# Mutational analysis of a nanobody designed against an ABC transporter ATPase

The target was an ABC transporter ATPase from Cytophagia, possibly a single domain of it, with the sequence: MIVPFDALPETARVWIYQSDRSLQPGESDIIKSRISGFLEKWTAHGNTLHAGVDIVHAHFIIIGLDESLSGASGCSIDSLFRDLSALGKELNVDFFNRELIAFFVNNKVKLIRRGDLKTFFTEVNAEVLTFNNLVSTKGALEQTWLQAAKFGWLKRYMPTVTV

The starting nanobody (VHH) had the sequence: QVQLVESGGGLVQAGGSLRLSCAASGATYRLYAMTWFRQAPGKEREFVAAVELATGSTTYLPSVKGRFTISRDNAKNTVYLQMSSLKPEDTAVYYCGGSEILGTTSASDIDYWGQGTQVTVSS

Backbone model:
Amino acid sequence: MIVPFDALPETARVWIYQSDRSLQPGESDIIKSRISGFLEKWTAHGNTLHAGVDIVHAHFIIIGLDESLSGASGCSIDSLFRDLSALGKELNVDFFNRELIAFFVNNKVKLIRRGDLKTFFTEVNAEVLTFNNLVSTKGALEQTWLQAAKFGWLKRYMPTVTV
Amino acid sequence: QVQLVESGGGLVQAGGSLRLSCAASGATYRLYAMTWFRQAPGKEREFVAAVELATGSTTYLPSVKGRFTISRDNAKNTVYLQMSSLKPEDTAVYYCGGSEILGTTSASDIDYWGQGTQVTVSS
């Protein structure tokens, strides 16, 4: 059953899927429509799941589930991944590329390959904003999704000042 | 959708203080900055102060710097404007703005507006 993402409680479980490129305006509408159709039929152990979807910065698909009513199963999560994978093939986009790290630079999402991070940090400072896609609740999404890179695991890629 | 609701306006004597509040609701994870603007009768909306929600970084209109303080309470999705040493020229409708981008001091960069709260400073 689809619910408005804004109506989900702060305790709602969230998943964030990052596109490997900027989605074009028509693509975001297609993705939201297709995922909404999937969420209307989404179940676990025969129980209806109450879930919503949002697309942010033309890069992030955010799915939220109100687990106070019914929780996802492993099969439910696998079916979501299969739906996203099929949609990605149709649009020639990869939602599962873990080698791409997202930063917020000049008011746009910039994707940097993990192998390029050290070079990137010679061009930007430690205060550069990044997206913590590991947040697991709507409350954490609201509070800690966008954060300075210096406060997380990315610190090890930052240069030591020699001057 | 993001909704912004201002409160705390009113009538105050010159030299007095007021605290404005702006509560955000809805898709607040989309908000990167919250900004105060003001509009006196017959004038354009004027930037007053902004705060970046992730960092707490602030920017002020020079004529209010040292008198006004913008602050945030991210847990409550609320931003405040503490106004001190108020002058009659501070009289205006004060608007809260929310943006999905940073570094905004222009009204054209604001994605979401509140309804406004009147501040009147008497001599």

Residues are numbered sequentially along each chain, without an antibody numbering scheme. Every structure and effect described here was computed, and none rests on a binding measurement.

The site on the target comprised strand residues Asp54, Ile55, Val56, Phe104, Leu129, Leu146 and Gln147, helical residues Phe5, Asp6 and Leu141 to Gln143, and loop residues His57, Asn107 and Trp145. The nanobody met it with Tyr29, Arg30 and Tyr32 of CDR1, Ala54 of CDR2, Ile101 and Leu102 of CDR3, and framework Asn74. Each variant was built on and compared with the reference, the best design up to that point. Mutations always refer to the nanobody.

## 1. Arg30→Leu/Tyr32→Trp

Arg30→Leu/Tyr32→Trp was predicted to bind much worse than the starting design. Arg30 had formed a salt bridge with target Asp54, hydrogen-bonded to the Ile55 backbone and lain against Val56. Tyr32 had hydrogen-bonded to target His57 and packed against His57, Phe104, Phe131 and Leu146. The variant could not be placed reliably. Leucine cannot make arginine's polar bonds and tryptophan may have been too bulky, but the two effects could not be separated.

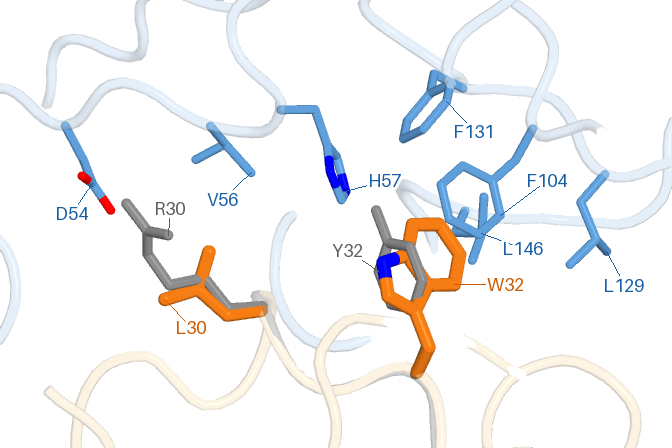
Arg30→Leu/Tyr32→Trp laid onto the earlier pose near target Asp54, His57 and Phe104, with old side chains gray, new ones orange and target residues blue. Here and below, any dashes link polar atoms that lie close in one sampled model; the text follows the consensus of the predictions, so the two can differ.

## 2. Arg30→Ala

Arg30→Ala alone was expected to give a far weaker binder, and no dependable pose emerged. A methyl group offers neither a charge for target Asp54 nor a hydrogen-bond donor for the Ile55 backbone, suggesting that arginine anchored CDR1 to this strand.

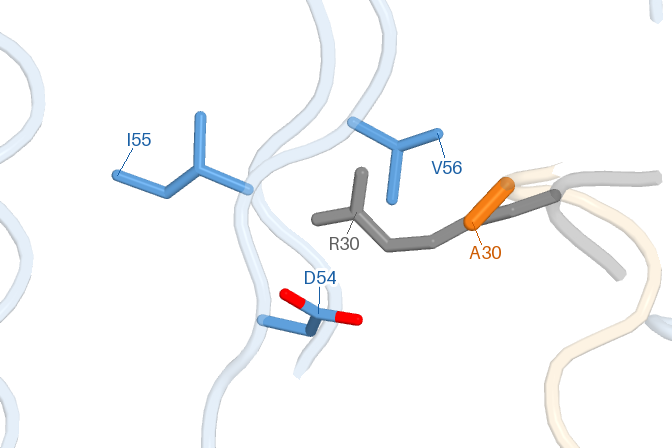
Arg30→Ala beside target Asp54, Ile55 and Val56.

## 3. Tyr29→Phe/Ile101→Leu

Tyr29→Phe/Ile101→Leu was a much poorer predicted binder, with an uncertain pose. Tyr29 had nestled among target Phe5, Asp54, Val56, Leu141 and Glu142 and hydrogen-bonded to Asp54, while Ile101 had rested on Asn107. Phenylalanine keeps the ring but lacks the hydroxyl, so losing that bond was a plausible cause, although the CDR3 mutation may have contributed.

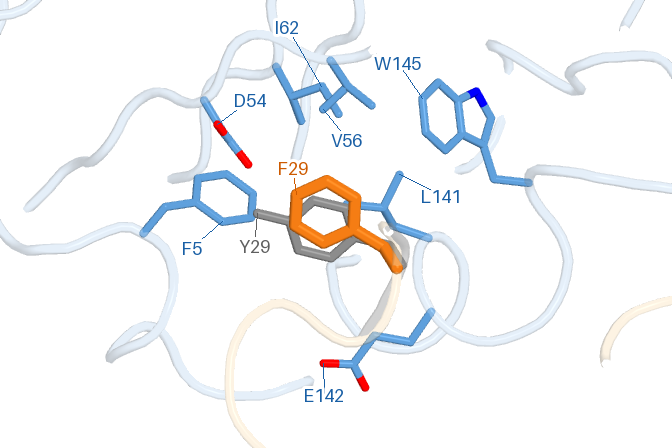
Tyr29→Phe laid onto the earlier pose among target Phe5, Asp54, Val56 and Leu141.

## 4. Tyr29→Asn/Glu100→Tyr

Tyr29→Asn/Glu100→Tyr was predicted to diminish binding sharply, and the binding mode was unresolved. Asparagine is polar but probably too short to fill the partly hydrophobic space around Tyr29. Glu100 in CDR3 had only grazed target His57 and Phe104, and the effect of a ring there was not isolated.

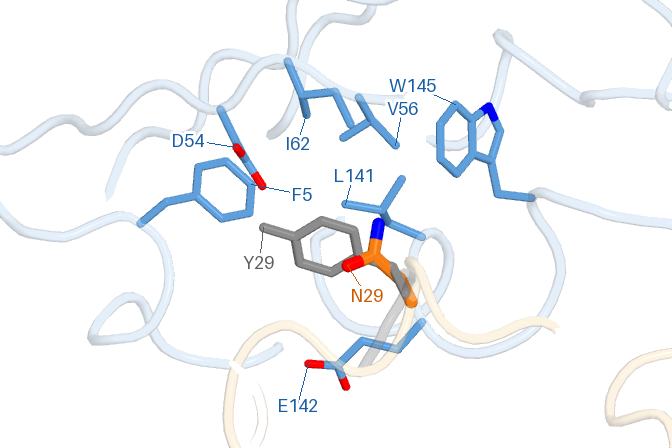
Tyr29→Asn laid onto the earlier pose near target Phe5, Asp54 and Leu141.

## 5. Ala33→Ser/Ser106→Lys

Ala33→Ser/Ser106→Lys was predicted to bind better and became the reference. Neither position 33 in CDR1 nor position 106 in CDR3 touched the target consistently, before or after mutation. The contacts therefore did not explain the gain, and neither mutation could be credited alone.

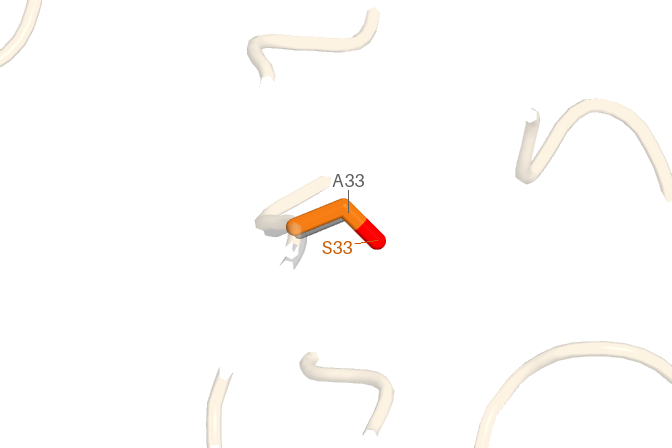
Ala33→Ser, with no target residue close enough to be drawn.

## 6. Tyr29→His/Tyr32→Glu

Tyr29→His/Tyr32→Glu was expected to be a much weaker binder than the new reference and had no trustworthy pose. Histidine's shorter reach may not have reproduced the bond from Tyr29 to target Asp54. Glutamate at position 32 would also bring a charge to target Phe104 and Leu146, where burying it should be costly.

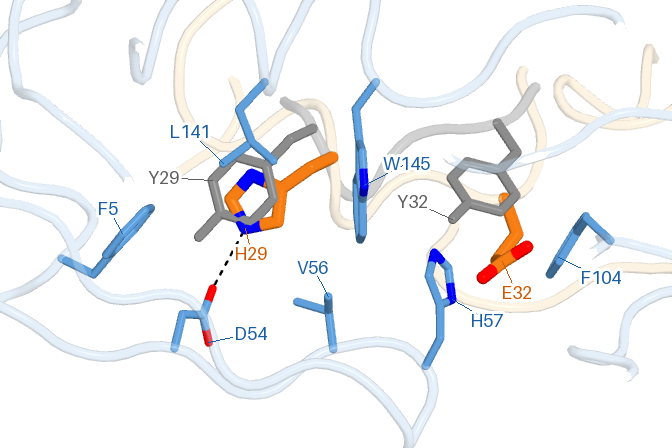
Tyr29→His/Tyr32→Glu with target Asp54, Val56, His57 and Phe104.

## 7. Tyr29→Glu/Arg30→Asn

Predicted binding was far worse for Tyr29→Glu/Arg30→Asn, whose position on the target remained undefined. Both side chains that had bonded to target Asp54 were gone. Glutamate was also likely to be repelled by that residue and by target Glu142.

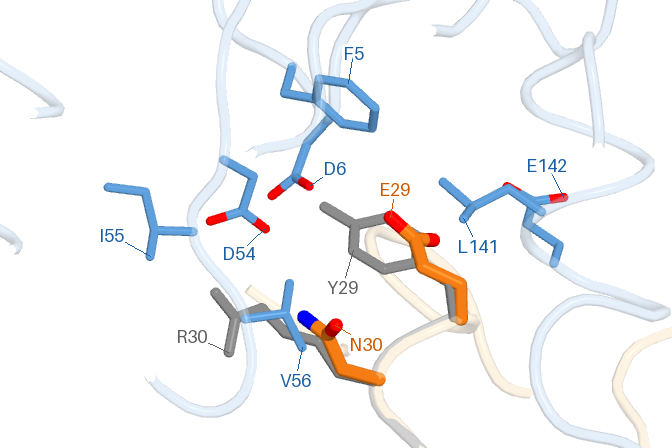
Tyr29→Glu/Arg30→Asn laid onto the earlier pose near target Asp54, Ile55 and Glu142.

## 8. Tyr32→Leu

Tyr32→Leu was predicted to boost binding and was carried forward into the reference. Leucine gave up the hydrogen bond to target His57 but still packed against His57, Phe104 and Leu146. That bond was evidently dispensable, and a compact aliphatic side chain seemed to fit this largely hydrophobic patch better.

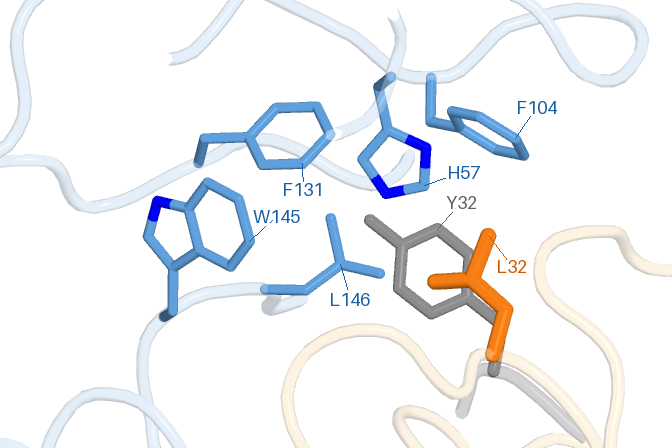
Tyr32→Leu against target His57, Phe104 and Leu146.

## 9. Arg30→Val

Arg30→Val was a far poorer predicted binder. Valine still touched target Val56, but the salt bridge to Asp54 and the bond to the Ile55 backbone vanished, and nanobody Leu32 lost contact with His57. Hydrophobic packing apparently could not substitute for arginine's polar interactions.

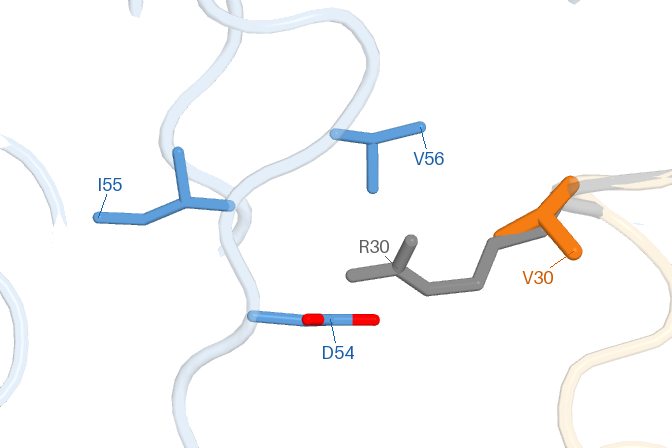
Arg30→Val beside target Asp54, Ile55 and Val56.

## 10. Thr28→Asn/Leu102→Val

Thr28→Asn/Leu102→Val was predicted to bind worse. Asparagine, like threonine, only brushed target Glu142. Val102 kept the backbone hydrogen bond to target Asn107 but no longer reached Phe104, and nanobody Arg30 now lay near the similarly charged target Lys32. Either the lost packing or this repulsion could have contributed.

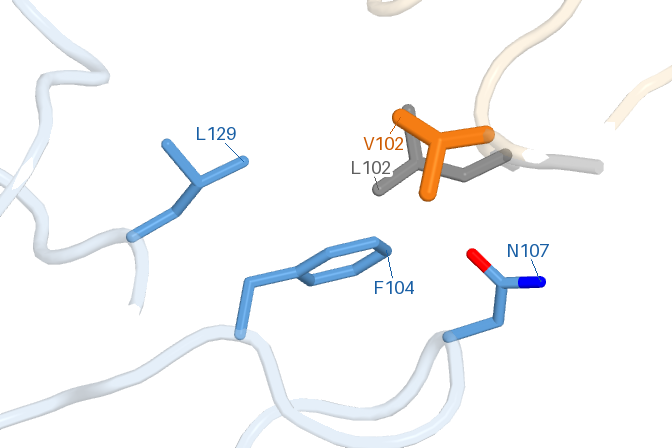
Leu102→Val near target Phe104, Asn107 and Leu129.

## 11. Ile101→Asn/Leu102→Ser

Ile101→Asn/Leu102→Ser was expected to be a much weaker binder. Asn101 still rested on target Asn107, and Ser102 kept its backbone bond to that residue while adding another hydrogen bond. However, position 102 lost its packing on target Phe104, and nanobody Leu32 parted from His57. The extra polar bond seemed poor compensation for the hydrophobic surface removed.

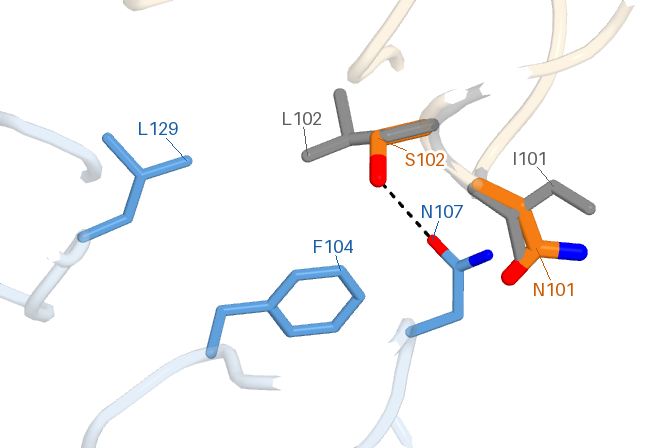
Ile101→Asn/Leu102→Ser near target Phe104, Asn107 and Leu129.

## 12. Gly26→Arg/Thr28→Pro

Gly26→Arg/Thr28→Pro left predicted binding essentially unchanged and was not retained. Both CDR1 positions had been marginal contacts. Arg26 now formed a salt bridge with target Asp6, Pro28 packed on Glu142, and nanobody Gln1 gained a backbone hydrogen bond to Asp6. Meanwhile, Tyr29 stopped packing on target Asp54 and Leu32 on His57, so peripheral gains may have been offset by central losses.

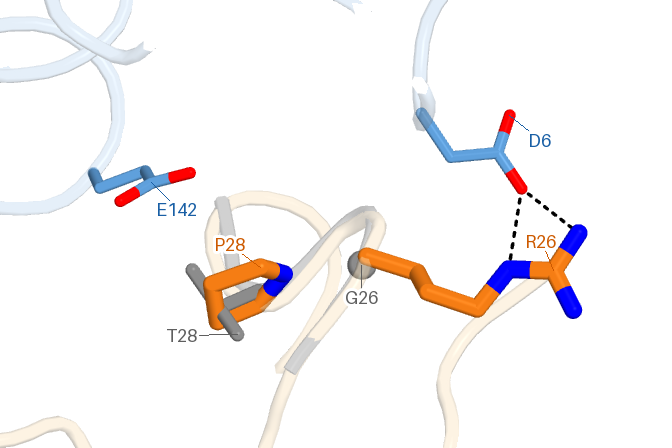
Gly26→Arg/Thr28→Pro with target Asp6 and Glu142.

## 13. Arg30→Asn

On its own, Arg30→Asn was predicted to diminish binding greatly and gave no reliable pose. Asparagine can donate hydrogen bonds but is short and neutral. Together with the alanine and valine variants, this suggested that engaging target Asp54 and Ile55 required arginine's reach, its charge, or both.

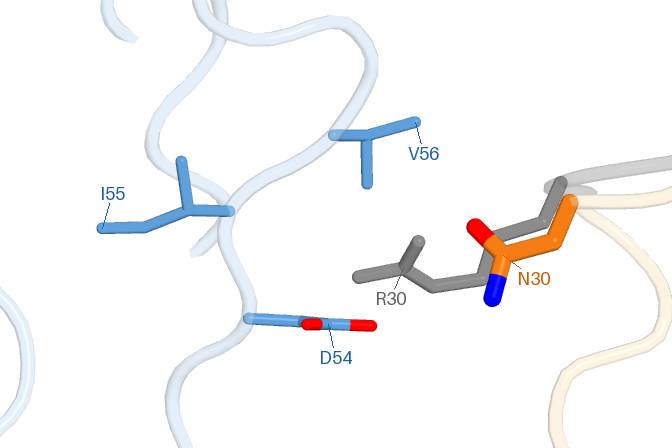
Arg30→Asn beside target Asp54, Ile55 and Val56.

## 14. Thr28→Ile/Leu32→Ile

Thr28→Ile/Leu32→Ile was a better predicted binder and became the reference. Ile28 packed against target Glu142, which threonine had scarcely touched, while Ile32 preserved the contacts with His57, Phe104 and Leu146. Added packing without central losses may explain the gain, though a better fit at position 32 was also possible.

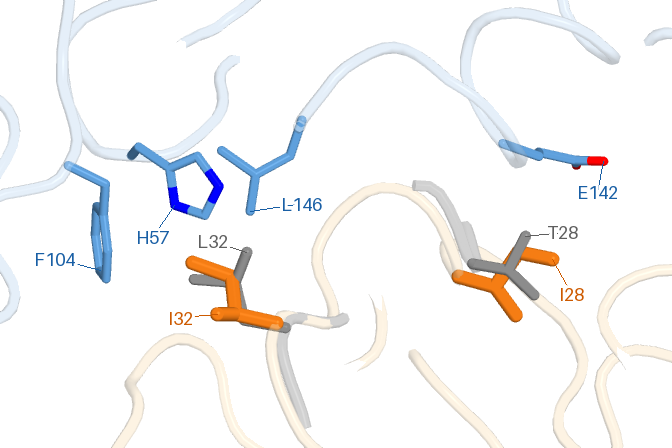
Thr28→Ile/Leu32→Ile with target His57, Phe104, Glu142 and Leu146.

## 15. Thr104→Val

Thr104→Val was predicted to bind about as well as the reference and was not kept. This CDR3 position made no persistent target contact with either side chain, consistent with little effect from exchanging a hydroxyl for a methyl group.

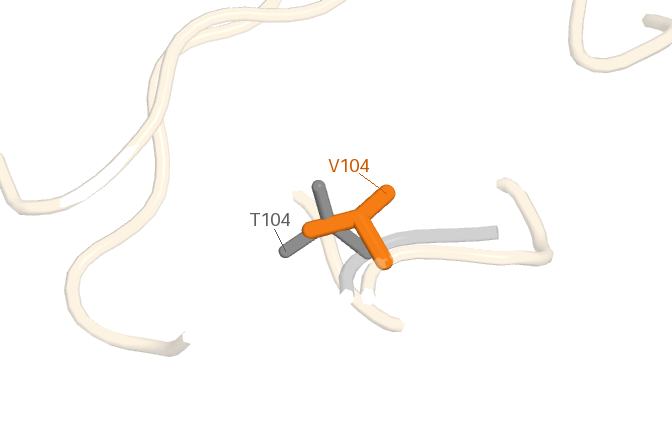
Thr104→Val, with no target residue near enough to be shown.

## 16. Thr104→Val/Ile110→Val

Thr104→Val/Ile110→Val made no appreciable difference to predicted binding, so the reference stood. Neither CDR3 position engaged the target steadily before or after mutation, which probably explains the indifference.

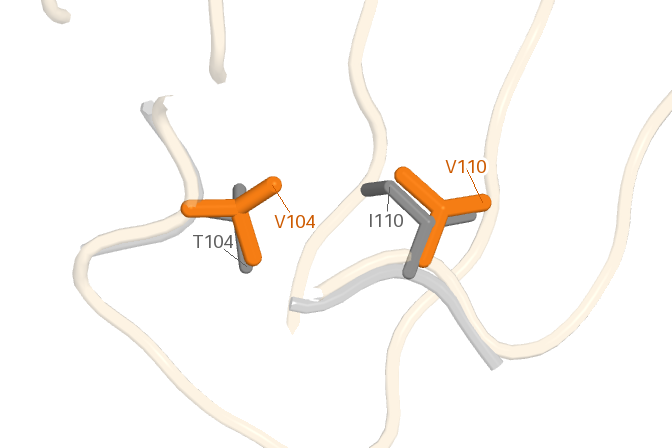
Thr104→Val/Ile110→Val, with no target residue within drawing range.

## The final design and the preferences of the target

The best design was variant 14, carrying Thr28→Ile/Tyr32→Ile/Ala33→Ser/Ser106→Lys. It was predicted to bind far better than the starting nanobody, with a confidently modelled interface.

Its sequence was: QVQLVESGGGLVQAGGSLRLSCAASGAIYRLISMTWFRQAPGKEREFVAAVELATGSTTYLPSVKGRFTISRDNAKNTVYLQMSSLKPEDTAVYYCGGSEILGTTKASDIDYWGQGTQVTVSS

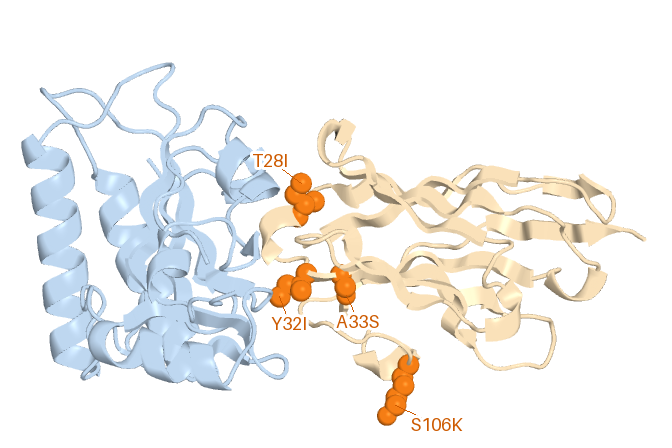
The final complex, with the target pale blue, the nanobody pale orange and side chains that differ from the start as orange spheres.

The predictions favored a CDR1 anchored on target Asp54. Arginine was preferred at position 30, where it also bonded to the Ile55 backbone. Tyrosine at position 29 combined a hydrogen bond with packing on target Phe5, Val56 and Leu141, although it was never mutated alone. Position 32 favored leucine or isoleucine against target His57, Phe104 and Leu146, and the best design placed Ile28 against Glu142.

In CDR3, the predictions favored keeping Ile101 on target Asn107 and a hydrophobic residue at position 102 long enough to reach Phe104, as leucine was. Supporting contacts ran from nanobody Ala54 to Leu146, Glu100 to His57, and framework Asn74 and Asn77 to Gln143. Ser33 and Lys106 helped as a pair for unexplained reasons.

The predictions argued against replacing Arg30 with shorter, neutral residues and, less conclusively, against altering Tyr29, placing tryptophan or glutamate at position 32, or shortening Leu102. New bonds at the rim brought no predicted benefit when central packing was lost with them.